# An antibody Fv against a DUF86 domain protein

## The starting interface

The starting design is an antibody Fv set against the helical face of a DUF86 domain-containing protein from Planctomycetota. All structures and effects described here are model predictions, and none has been tested by experiment.

Target sequence: MQPETRKFLYDVFQACEGLLEFTEGKNLADYKAELLLRSGVERQLMIIGEALSQAEKIDSNISNTISNIRQIVNLRNVIVHGYSTIENETIWGILQEHVPKLHEQVKILLGK

Starting heavy and light chains: VH: EVQLQESGPSLVKPSQTLSLTCSVTGDSLSSRALSWIRKFPGNKLEYMGYIFNDGSTGYHPSLKSRISITRDTSKNQHYLQLSSVTTEDTATYYCANFFLDYWGEGTLVTVSA VL: DIVLTQSPATLSVTPGDSVSLSCRASQSVGDFLHWYQQKSHESPRLLIKYVDELESGIPSRFSGSGSGTDFTLSINSVETEDFGMYFCQQDLKRPLTFGGGTKLEIK

Predicted starting complex, target first:
Amino acid sequence: MQPETRKFLYDVFQACEGLLEFTEGKNLADYKAELLLRSGVERQLMIIGEALSQAEKIDSNISNTISNIRQIVNLRNVIVHGYSTIENETIWGILQEHVPKLHEQVKILLGK
Amino acid sequence: EVQLQESGPSLVKPSQTLSLTCSVTGDSLSSRALSWIRKFPGNKLEYMGYIFNDGSTGYHPSLKSRISITRDTSKNQHYLQLSSVTTEDTATYYCANFFLDYWGEGTLVTVSA
Amino acid sequence: DIVLTQSPATLSVTPGDSVSLSCRASQSVGDFLHWYQQKSHESPRLLIKYVDELESGIPSRFSGSGSGTDFTLSINSVETEDFGMYFCQQDLKRPLTFGGGTKLEIK
């Protein structure tokens, strides 16, 4: 693994750690009600999407290990461009279904 | 891999409550939220609602007064209840993951006297 | 609710033909448009997600295009196992909705 790919994957790992911490003990109703939580989550998802996009450009083989890269990169593009509002349930679904899996996959790649 | 299997009665009388179970097996990391979908005669598909592992739910507005989706995490099972059924509720019922990537086999429920 | 209108309702073709199936949304769904195949006595199968991303294990003769309100599923050189129902589905806004389907059948 190239050093720059490892750096981007570390950024993904750290952002996943943050998302898991931010959402601990929360439910969908909390997410809908708490602007600070939504803002923090969106920021971390943007970081993840950008880092995955950069890592894939350098080392396309990471897609063999990390599932759903395209979904997360697509989400980041929607958030950044702001041309449609993503429903809170969709982001919550990503936090529940994809983030834990991504965290585990990146942890394996980093040897942690 | 995750496997989903619907079960429950295939025949329900009008005004009764339709009750179905979705049993989840395989890789549990992929089964944090489930959806229920039904397909009517004539090939119309309707998304019914979802449940997250934290118990949060959301329902189709037309079903909101009659539907309940619940779960038992210790059994890896999710449940659909639809009260006050009519013949218009005859359909094949599916469970699927939240993003609808993978679906159960479906179970036909007929509502008739 | 966002209405998805699929056309044609039925498409009769010979194996080897190339075809296009249309899905039109009553309002913009962005790129949150997905395609499913359902054969007789089977559950729906995800073919394409987010307009043009082919699901793993789906043959490359399937492709998707479009944006906003107007979407197309294309099958290059239809094979006999491709006959069945095709549905589009949007998940930008709740309730999630499906199109009425296109039946692909042998001529």
């Amino acid at each position: 693994m190239q050093p720059e790919t490892r750096k981007f994957l570390y950024d993904v790992f750290q952002a996943c750690e943050g998302l898991l911490e931010f959402t601990e003990g929360k439910n969908l109703a909390d997410y809908k009600a708490e602007l600070l939580l939504r803002s923090g989550v969106e920021r971390q998802l943007m970081i993840i999407g950008e880092a995955l996009s950069q890592a894939e450009k350098i080392d396309s083989n990471i897609s063999n290990t990390i599932s759903n890269i395209r979904q997360i990169v697509n989400l980041r593009n929607v958030i950044v461009h702001g041309y449609s509002t993503i429903e809170n349930e969709t982001i919550w679904g990503i936090l529940q279904e994809h983030v834990p899996k991504l965290h585990e996959q990146v942890k394996i790649l980093l040897g942690k | 891999e995750v496997q989903l299997q619907e079960s429950g009665p295939s025949l329900v009388k009008p005004s009764q409550t339709l009750s179905l179970t979705c049993s989840v097996t395989g890789d549990s990391l992929s089964s944090r939220a489930l959806s229920w979908i039904r397909k009517f005669p004539g090939n119309k598909l309707e998304y019914m609602g979802y449940i997250f592992n934290d118990g949060s739910t959301g329902y189709h507005p037309s079903l909101k007064s009659r539907i309940s989706i619940t779960r038992d995490t210790s059994k890896n099972q999710h449940y659909l209840q639809l009260s006050s059924v009519t013949t218009e509720d005859t359909a094949t019922y599916y469970c699927a993951n939240f993003f609808l990537d993978y679906w159960g086999e479906g179970t036909l429920v007929t509502v008739s006297a | 609710d966002i209405v998805l209108t699929q056309s044609p309702a039925t498409l009769s073709v010979t194996p080897g033909d190339s075809v296009s199936l249309s899905c039109r949304a009553s309002q913009s769904v962005g790129d949150f448009l997905h395609w499913y195949q359902q054969k007789s006595h089977e559950s729906p199968r995800l073919l394409i997600k987010y307009v043009d991303e082919l699901e793993s294990g789906i043959p490359s003769r399937f492709s998707g295009s479009g944006s906003g309100t107007d979407f197309t599923l294309s099958i290059n050189s239809v094979e006999t196992e491709d006959f069945g129902m095709y549905f589009c589905q949007q998940d930008l806004k709740r309730p999630l909705t499906f199109g009425g389907g296109t039946k692909l059948e042998i001529k």

Numbering runs sequentially along each chain, without an antibody numbering scheme. Heavy Phe52, Phe98 and Phe99 gather around target Gly93, in the middle of a long helix, while heavy Tyr50 and Ser56 meet target Leu28. The light chain covers the adjoining surface, from target Arg70 to Val78 and the loop bearing Ile86 and Glu87. Each round makes one replacement in the baseline, the best design so far.

## The CDR3 loops

Round 1 changes light arginine 94 to tryptophan. The arginine lies against target Glu87 and Glu89, holding Glu87 through a salt bridge and a backbone hydrogen bond. Predicted affinity decreases sharply, and the variant cannot be placed reliably. A bulky neutral ring is probably a poor substitute for a flexible cation beside acidic residues.

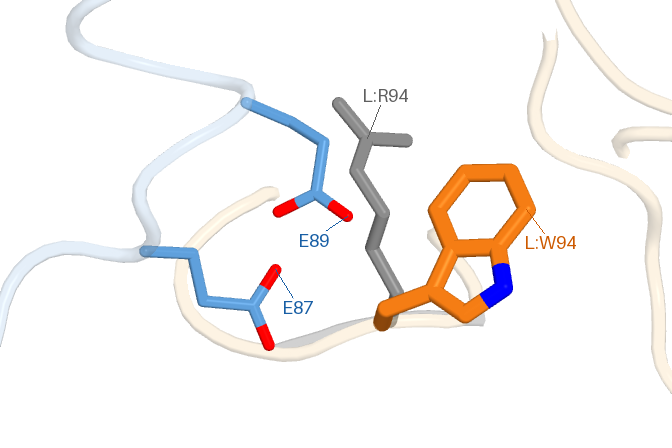
Light arginine 94 to tryptophan, overlaid on the baseline pose near target Glu87 and Glu89, with the old side chain gray, the new one orange and target residues blue. Only one of the repeated predictions is pictured each time, with dashes for its possible hydrogen bonds; only those that persist from model to model count as bonds in the text.

Round 2 turns heavy phenylalanine 99 to aspartate, replacing a ring that rests on target Gly93, Ile94, Glu97 and His98. The modelled interface deteriorates severely, leaving no dependable pose. Aspartate likely sacrifices the packing while bringing negative charge close to target Glu97.

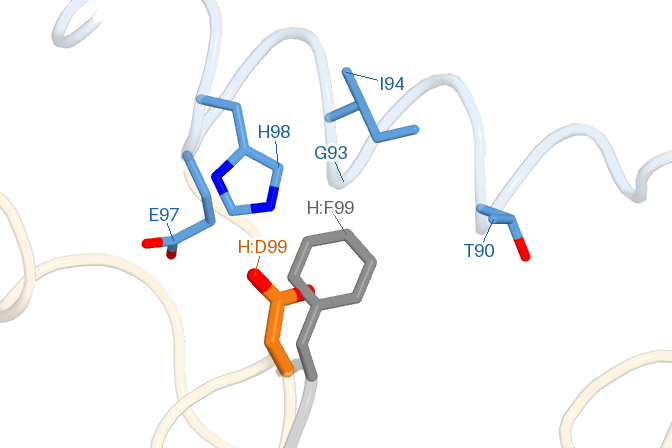
Heavy phenylalanine 99 to aspartate, overlaid near target Gly93, Ile94, Glu97 and His98.

In round 3 the replacement is light leucine 92 to asparagine. The leucine only grazes target Thr85 and Glu87. The variant scores far below the baseline and has no trustworthy placement, a loss that such light contacts do not explain.

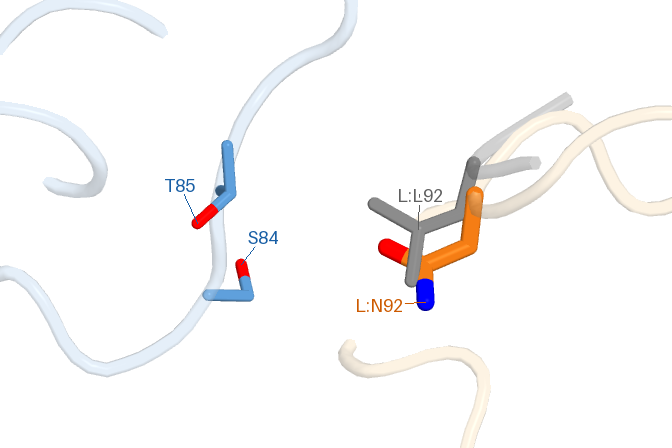
Light leucine 92 to asparagine, overlaid near target Ser84 and Thr85.

## The heavy-chain face

Round 4 takes heavy arginine 32 to histidine, at a CDR-H1 position that leans on target Gln96. Predicted affinity decreases. Histidine merely brushes target Glu97, and although heavy Tyr50 gains a hydrogen bond to target Glu89, light Arg94 loses its salt bridge. The shorter side chain may lack the reach to steady this edge.

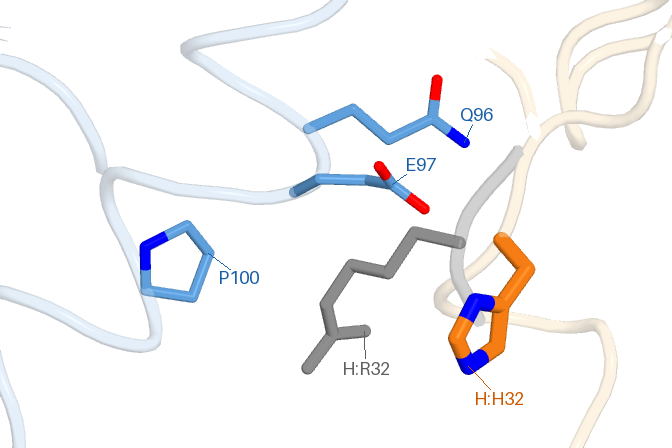
Heavy arginine 32 to histidine, with target Gln96, Glu97 and Pro100.

Heavy serine 56 to aspartate follows in round 5. The serine sits against target Leu28 and hydrogen-bonds to its backbone. The replacement is predicted to destabilize the complex greatly, and no convincing pose emerges. A carboxylate is probably costly to bury beside leucine and, unlike a hydroxyl, cannot donate a hydrogen bond.

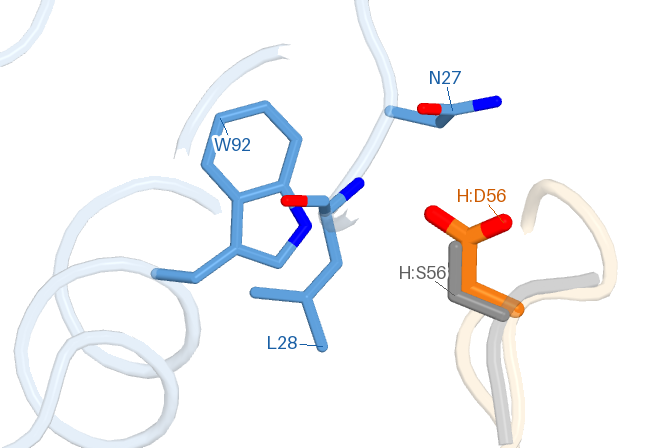
Heavy serine 56 to aspartate, overlaid near target Asn27, Leu28 and Trp92.

Round 6 changes heavy phenylalanine 99 to threonine, again where the ring covers target Gly93, Ile94, Glu97 and His98. This variant scores far below the baseline, with its position unresolved. Since threonine is neutral, lost packing seems sufficient to cause trouble even without charge repulsion.

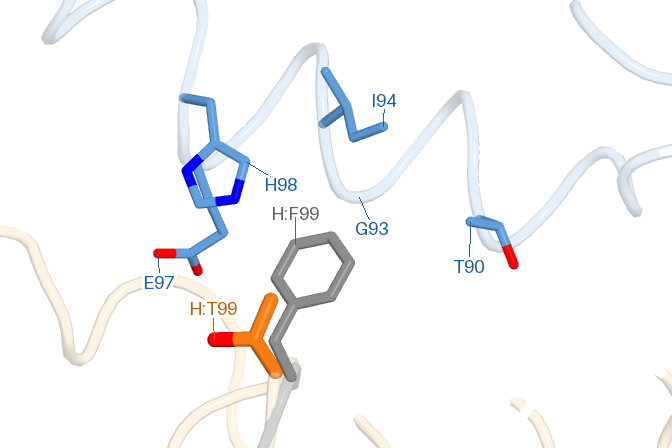
Heavy phenylalanine 99 to threonine, overlaid near target Gly93, Ile94, Glu97 and His98.

## The CDR1 loops

Round 7 converts light aspartate 31 to leucine. The aspartate has no persistent contact with the target. Predicted affinity increases, and the variant becomes the baseline. Leucine only skims target Asn74, too little to account for the gain; removing a charge from the rim of the interface may contribute.

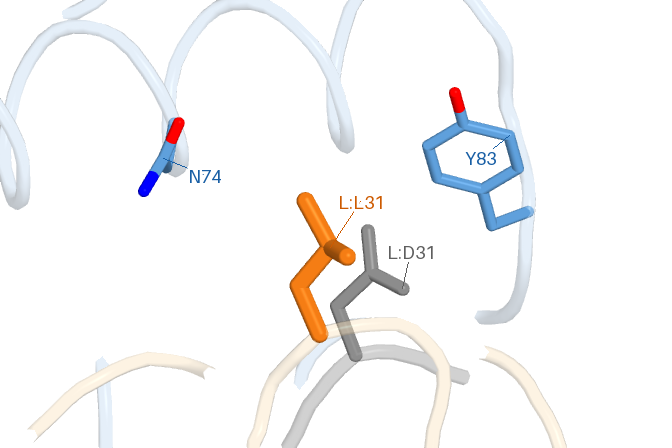
Light aspartate 31 to leucine, with target Asn74 and Tyr83.

In round 8, heavy serine 30 to arginine alters a residue in glancing contact with target Glu97. Predicted affinity is essentially unchanged, and serine stays. Arginine finds no lasting partner, while heavy Phe52 loses contact with target Gln96 and heavy Asp54 loses its hydrogen bond to target Trp92. The added charge presumably points toward solvent.

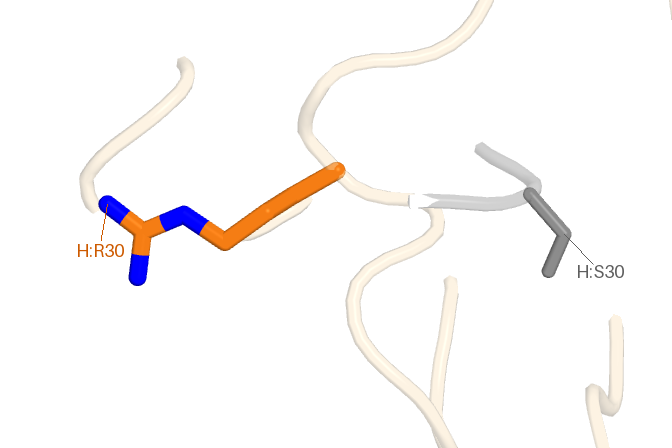
Heavy serine 30 to arginine, with the earlier binder overlaid on the new pose and no target residue close enough to draw.

Round 9 trims heavy alanine 33 to glycine. Alanine's backbone hydrogen-bonds to target Glu97 in the starting design, but makes no steady contact in the current baseline. The modelled interface improves, so glycine joins light Leu31 in a new baseline. The backbone bond to Glu97 returns, heavy Arg32 settles back on target Gln96, and heavy Ser30 hydrogen-bonds to target Lys101. Losing the methyl group may give the loop the room or flexibility to approach the helix.

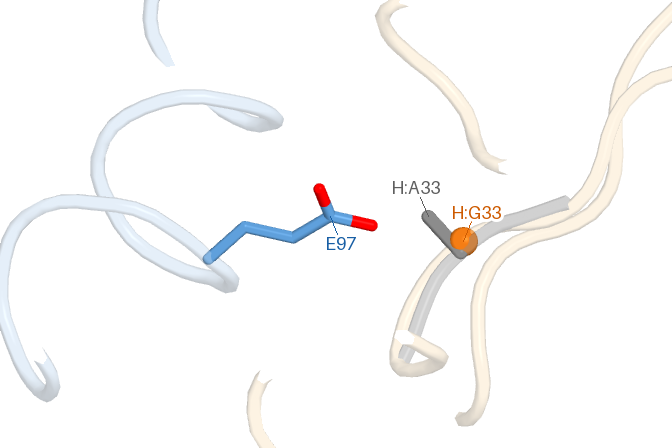
Heavy alanine 33 to glycine, with target Glu97.

## The central helix and the light-chain flank

Round 10 changes heavy phenylalanine 99 to leucine, a nonpolar alternative on the patch formed by target Gly93, Ile94, Glu97 and His98. Predicted affinity decreases steeply, and the pose is uncertain. Hydrophobicity alone appears insufficient: glycine leaves an open stretch of helix that a broad, flat ring probably covers best.

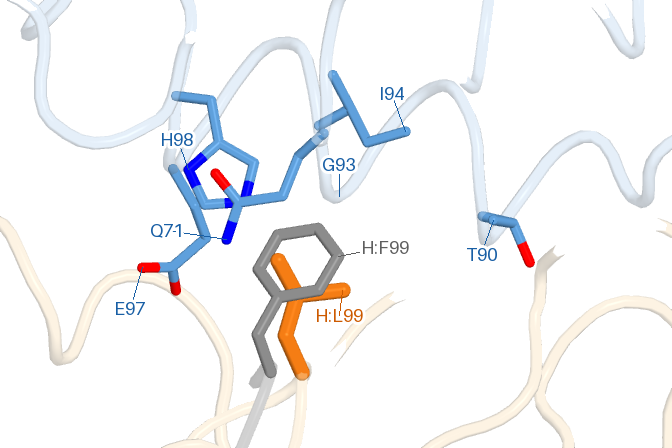
Heavy phenylalanine 99 to leucine, with target Gln71, Thr90, Gly93, Ile94, Glu97 and His98.

Round 11 takes heavy phenylalanine 52 to leucine. This ring spans target Leu28, Trp92, Gly93 and Gln96. The variant scores far below the baseline. Leucine retains only Trp92, and heavy Ser30, Arg32 and Asn97 lose their contacts with the helix, although light Tyr50 gains packing on target Asn74. The larger ring seems to seat the surrounding loops as well as fill its own site.

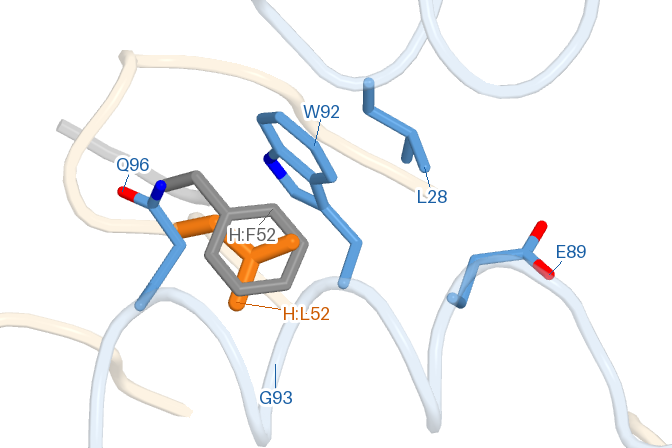
Heavy phenylalanine 52 to leucine, with target Leu28, Glu89, Trp92, Gly93 and Gln96.

Round 12 repeats light arginine 94 to tryptophan on the current baseline, where arginine still pairs with target Glu87 and lies along Glu89. The modelled interface deteriorates greatly, again without a reliable pose. The gains in the CDR1 loops apparently cannot make up for the missing charge pair.

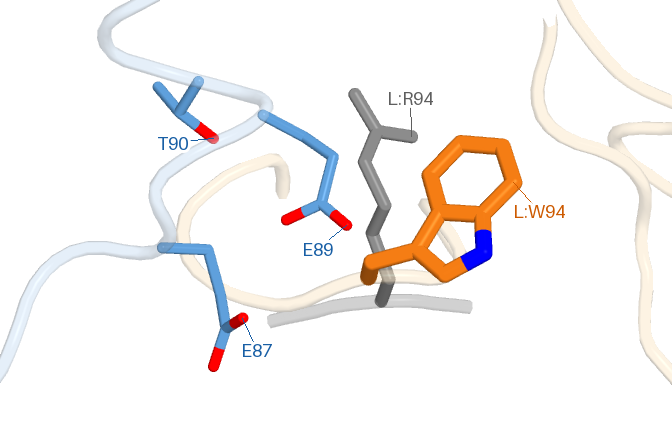
Light arginine 94 to tryptophan, with target Glu87, Glu89 and Thr90.

Light glycine 30 to aspartate, in round 13, adds a side chain where there is no regular target contact. The variant scores level with the baseline, which keeps glycine. Aspartate just reaches target Val78 and probably remains mostly in water, where its charge costs little.

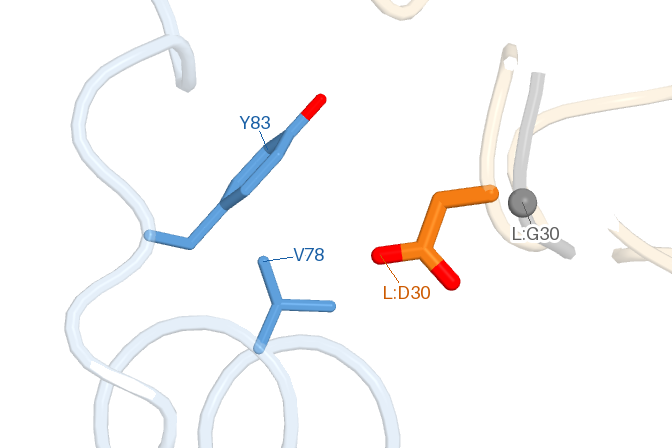
Light glycine 30 to aspartate, with target Val78 and Tyr83.

Round 14 revisits heavy phenylalanine 99 to aspartate, with the ring still seated on target Gly93, Ile94, Glu97 and His98. The replacement is predicted to destabilize the complex severely, and no credible placement results. As with threonine and leucine, the likely common cause is the loss of the aromatic surface.

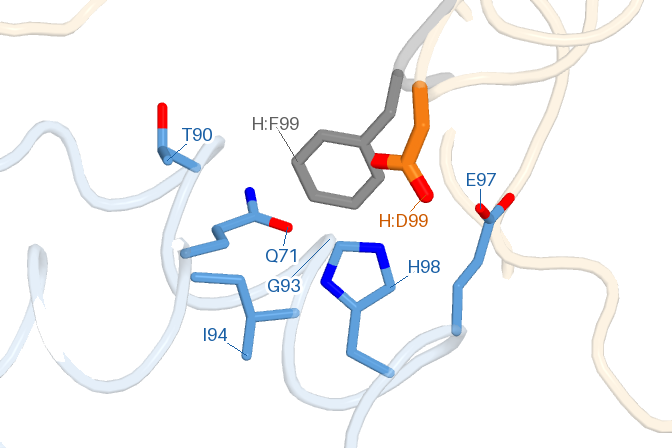
Heavy phenylalanine 99 to aspartate, overlaid near target Gln71, Gly93, Ile94, Glu97 and His98.

## Around the target's glutamates

Round 15 changes light leucine 92 to glutamine. In this baseline, leucine lightly touches target Ser84, Ile86 and Glu87. Predicted affinity holds about steady, and leucine is retained. Glutamine hydrogen-bonds to target Ser84, while the bond from heavy Ser30 to target Lys101 disappears. Polarity is thus tolerated here, and glutamine's extra length may explain why it fares differently from asparagine, though the two were tried on different baselines.

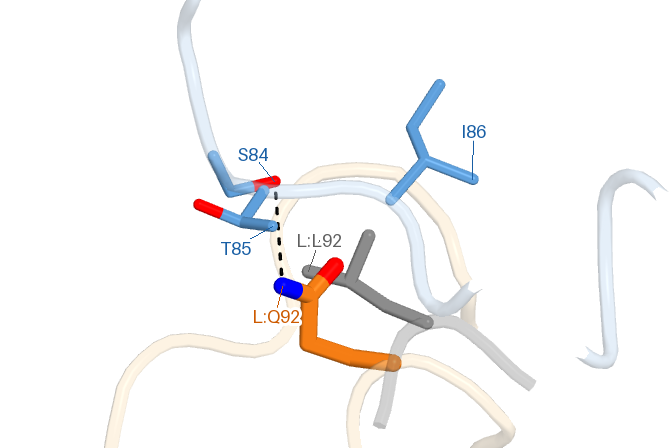
Light leucine 92 to glutamine, with target Ser84, Thr85 and Ile86.

In round 16, heavy tyrosine 50 to phenylalanine removes the hydroxyl from a ring lying against target Leu28 and Glu89. Predicted affinity decreases sharply. The ring keeps those neighbors and heavy Phe98 gains target Thr90, but heavy Ser30, Gly33 and Phe52 lose their contacts with target Lys101, Glu97 and Gln96, respectively. The hydroxyl may help orient the heavy chain, although the local contacts do not explain so large an effect.

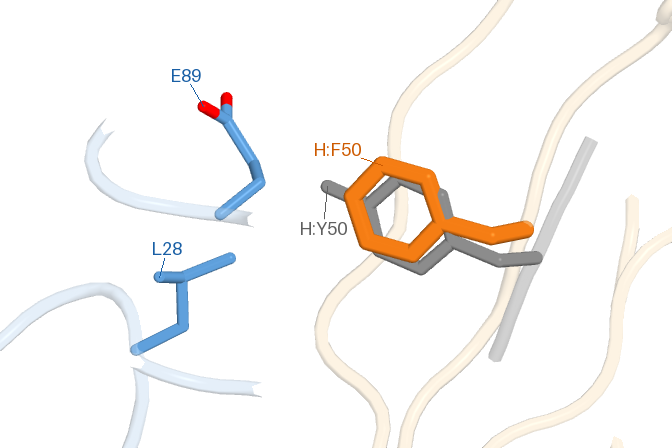
Heavy tyrosine 50 to phenylalanine, with target Leu28 and Glu89.

Round 17 shortens heavy asparagine 97 to serine. The asparagine hydrogen-bonds to target Glu97. The modelled interface deteriorates drastically, and the variant has no well-defined pose. Serine can also donate a hydrogen bond, but is probably too short to make this one.

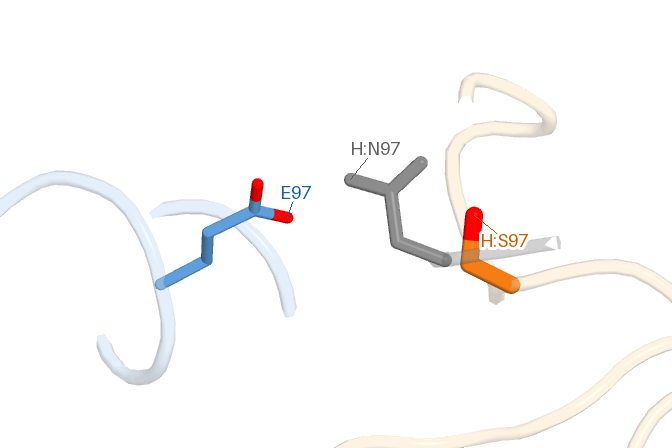
Heavy asparagine 97 to serine, overlaid on the baseline pose near target Glu97.

Round 18 changes light arginine 94 to phenylalanine, at the position that packs against target Glu87 and Glu89 and forms the salt bridge to Glu87. The variant scores far below the baseline. Phenylalanine makes only faint contact with the glutamates, and the pose shifts: heavy Ser30, heavy Phe98 and light Lys49 let go of target Lys101, Glu89 and Asn68, respectively. Together with tryptophan, this suggests that aromatic bulk cannot replace arginine's charge and reach.

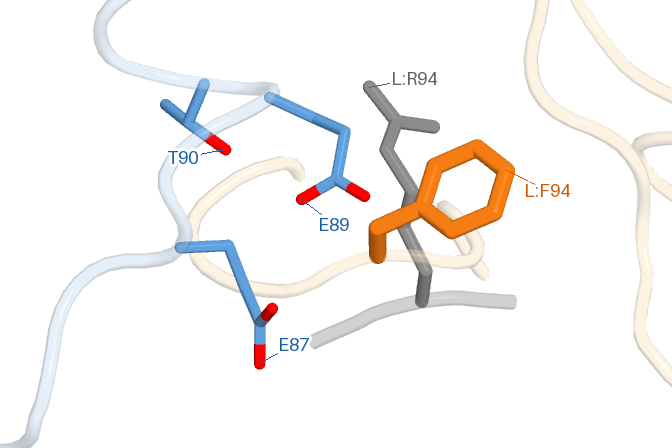
Light arginine 94 to phenylalanine, with target Glu87, Glu89 and Thr90.

## The interface as a whole

The best design is the baseline from round 9, carrying light aspartate 31 to leucine and heavy alanine 33 to glycine. It scores above the starting design, and its interface is predicted with moderate confidence.

Its sequences: VH: EVQLQESGPSLVKPSQTLSLTCSVTGDSLSSRGLSWIRKFPGNKLEYMGYIFNDGSTGYHPSLKSRISITRDTSKNQHYLQLSSVTTEDTATYYCANFFLDYWGEGTLVTVSA VL: DIVLTQSPATLSVTPGDSVSLSCRASQSVGLFLHWYQQKSHESPRLLIKYVDELESGIPSRFSGSGSGTDFTLSINSVETEDFGMYFCQQDLKRPLTFGGGTKLEIK

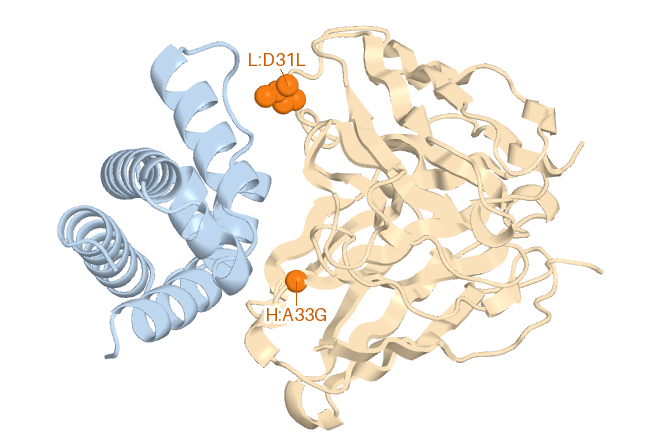
The whole final complex, with the target pale blue, the binder pale orange and the side chains that differ from the start as orange spheres.

The predictions favor an aromatic center: phenylalanine at heavy positions 52 and 99 over the helix around target Gly93, and tyrosine, with its hydroxyl, at heavy 50 against target Leu28 and Glu89. Around this center they favor well-placed polar partners. Light Arg94 pairs with target Glu87, heavy Asn97 and the backbone of heavy Gly33 bond to target Glu97, heavy Arg32 reaches target Gln96, and a small, neutral serine at heavy 56 fits beside target Leu28.

The rim allows more freedom. Leucine is preferred to aspartate at light 31, light 92 accepts leucine or glutamine, and position 30 of each chain tolerates the charged residue tried there. What the predictions argue against is shrinking the central rings, putting aspartate at heavy 56 or 99, shortening heavy Arg32 or Asn97, using asparagine at light 92, and exchanging light Arg94 for an aromatic residue.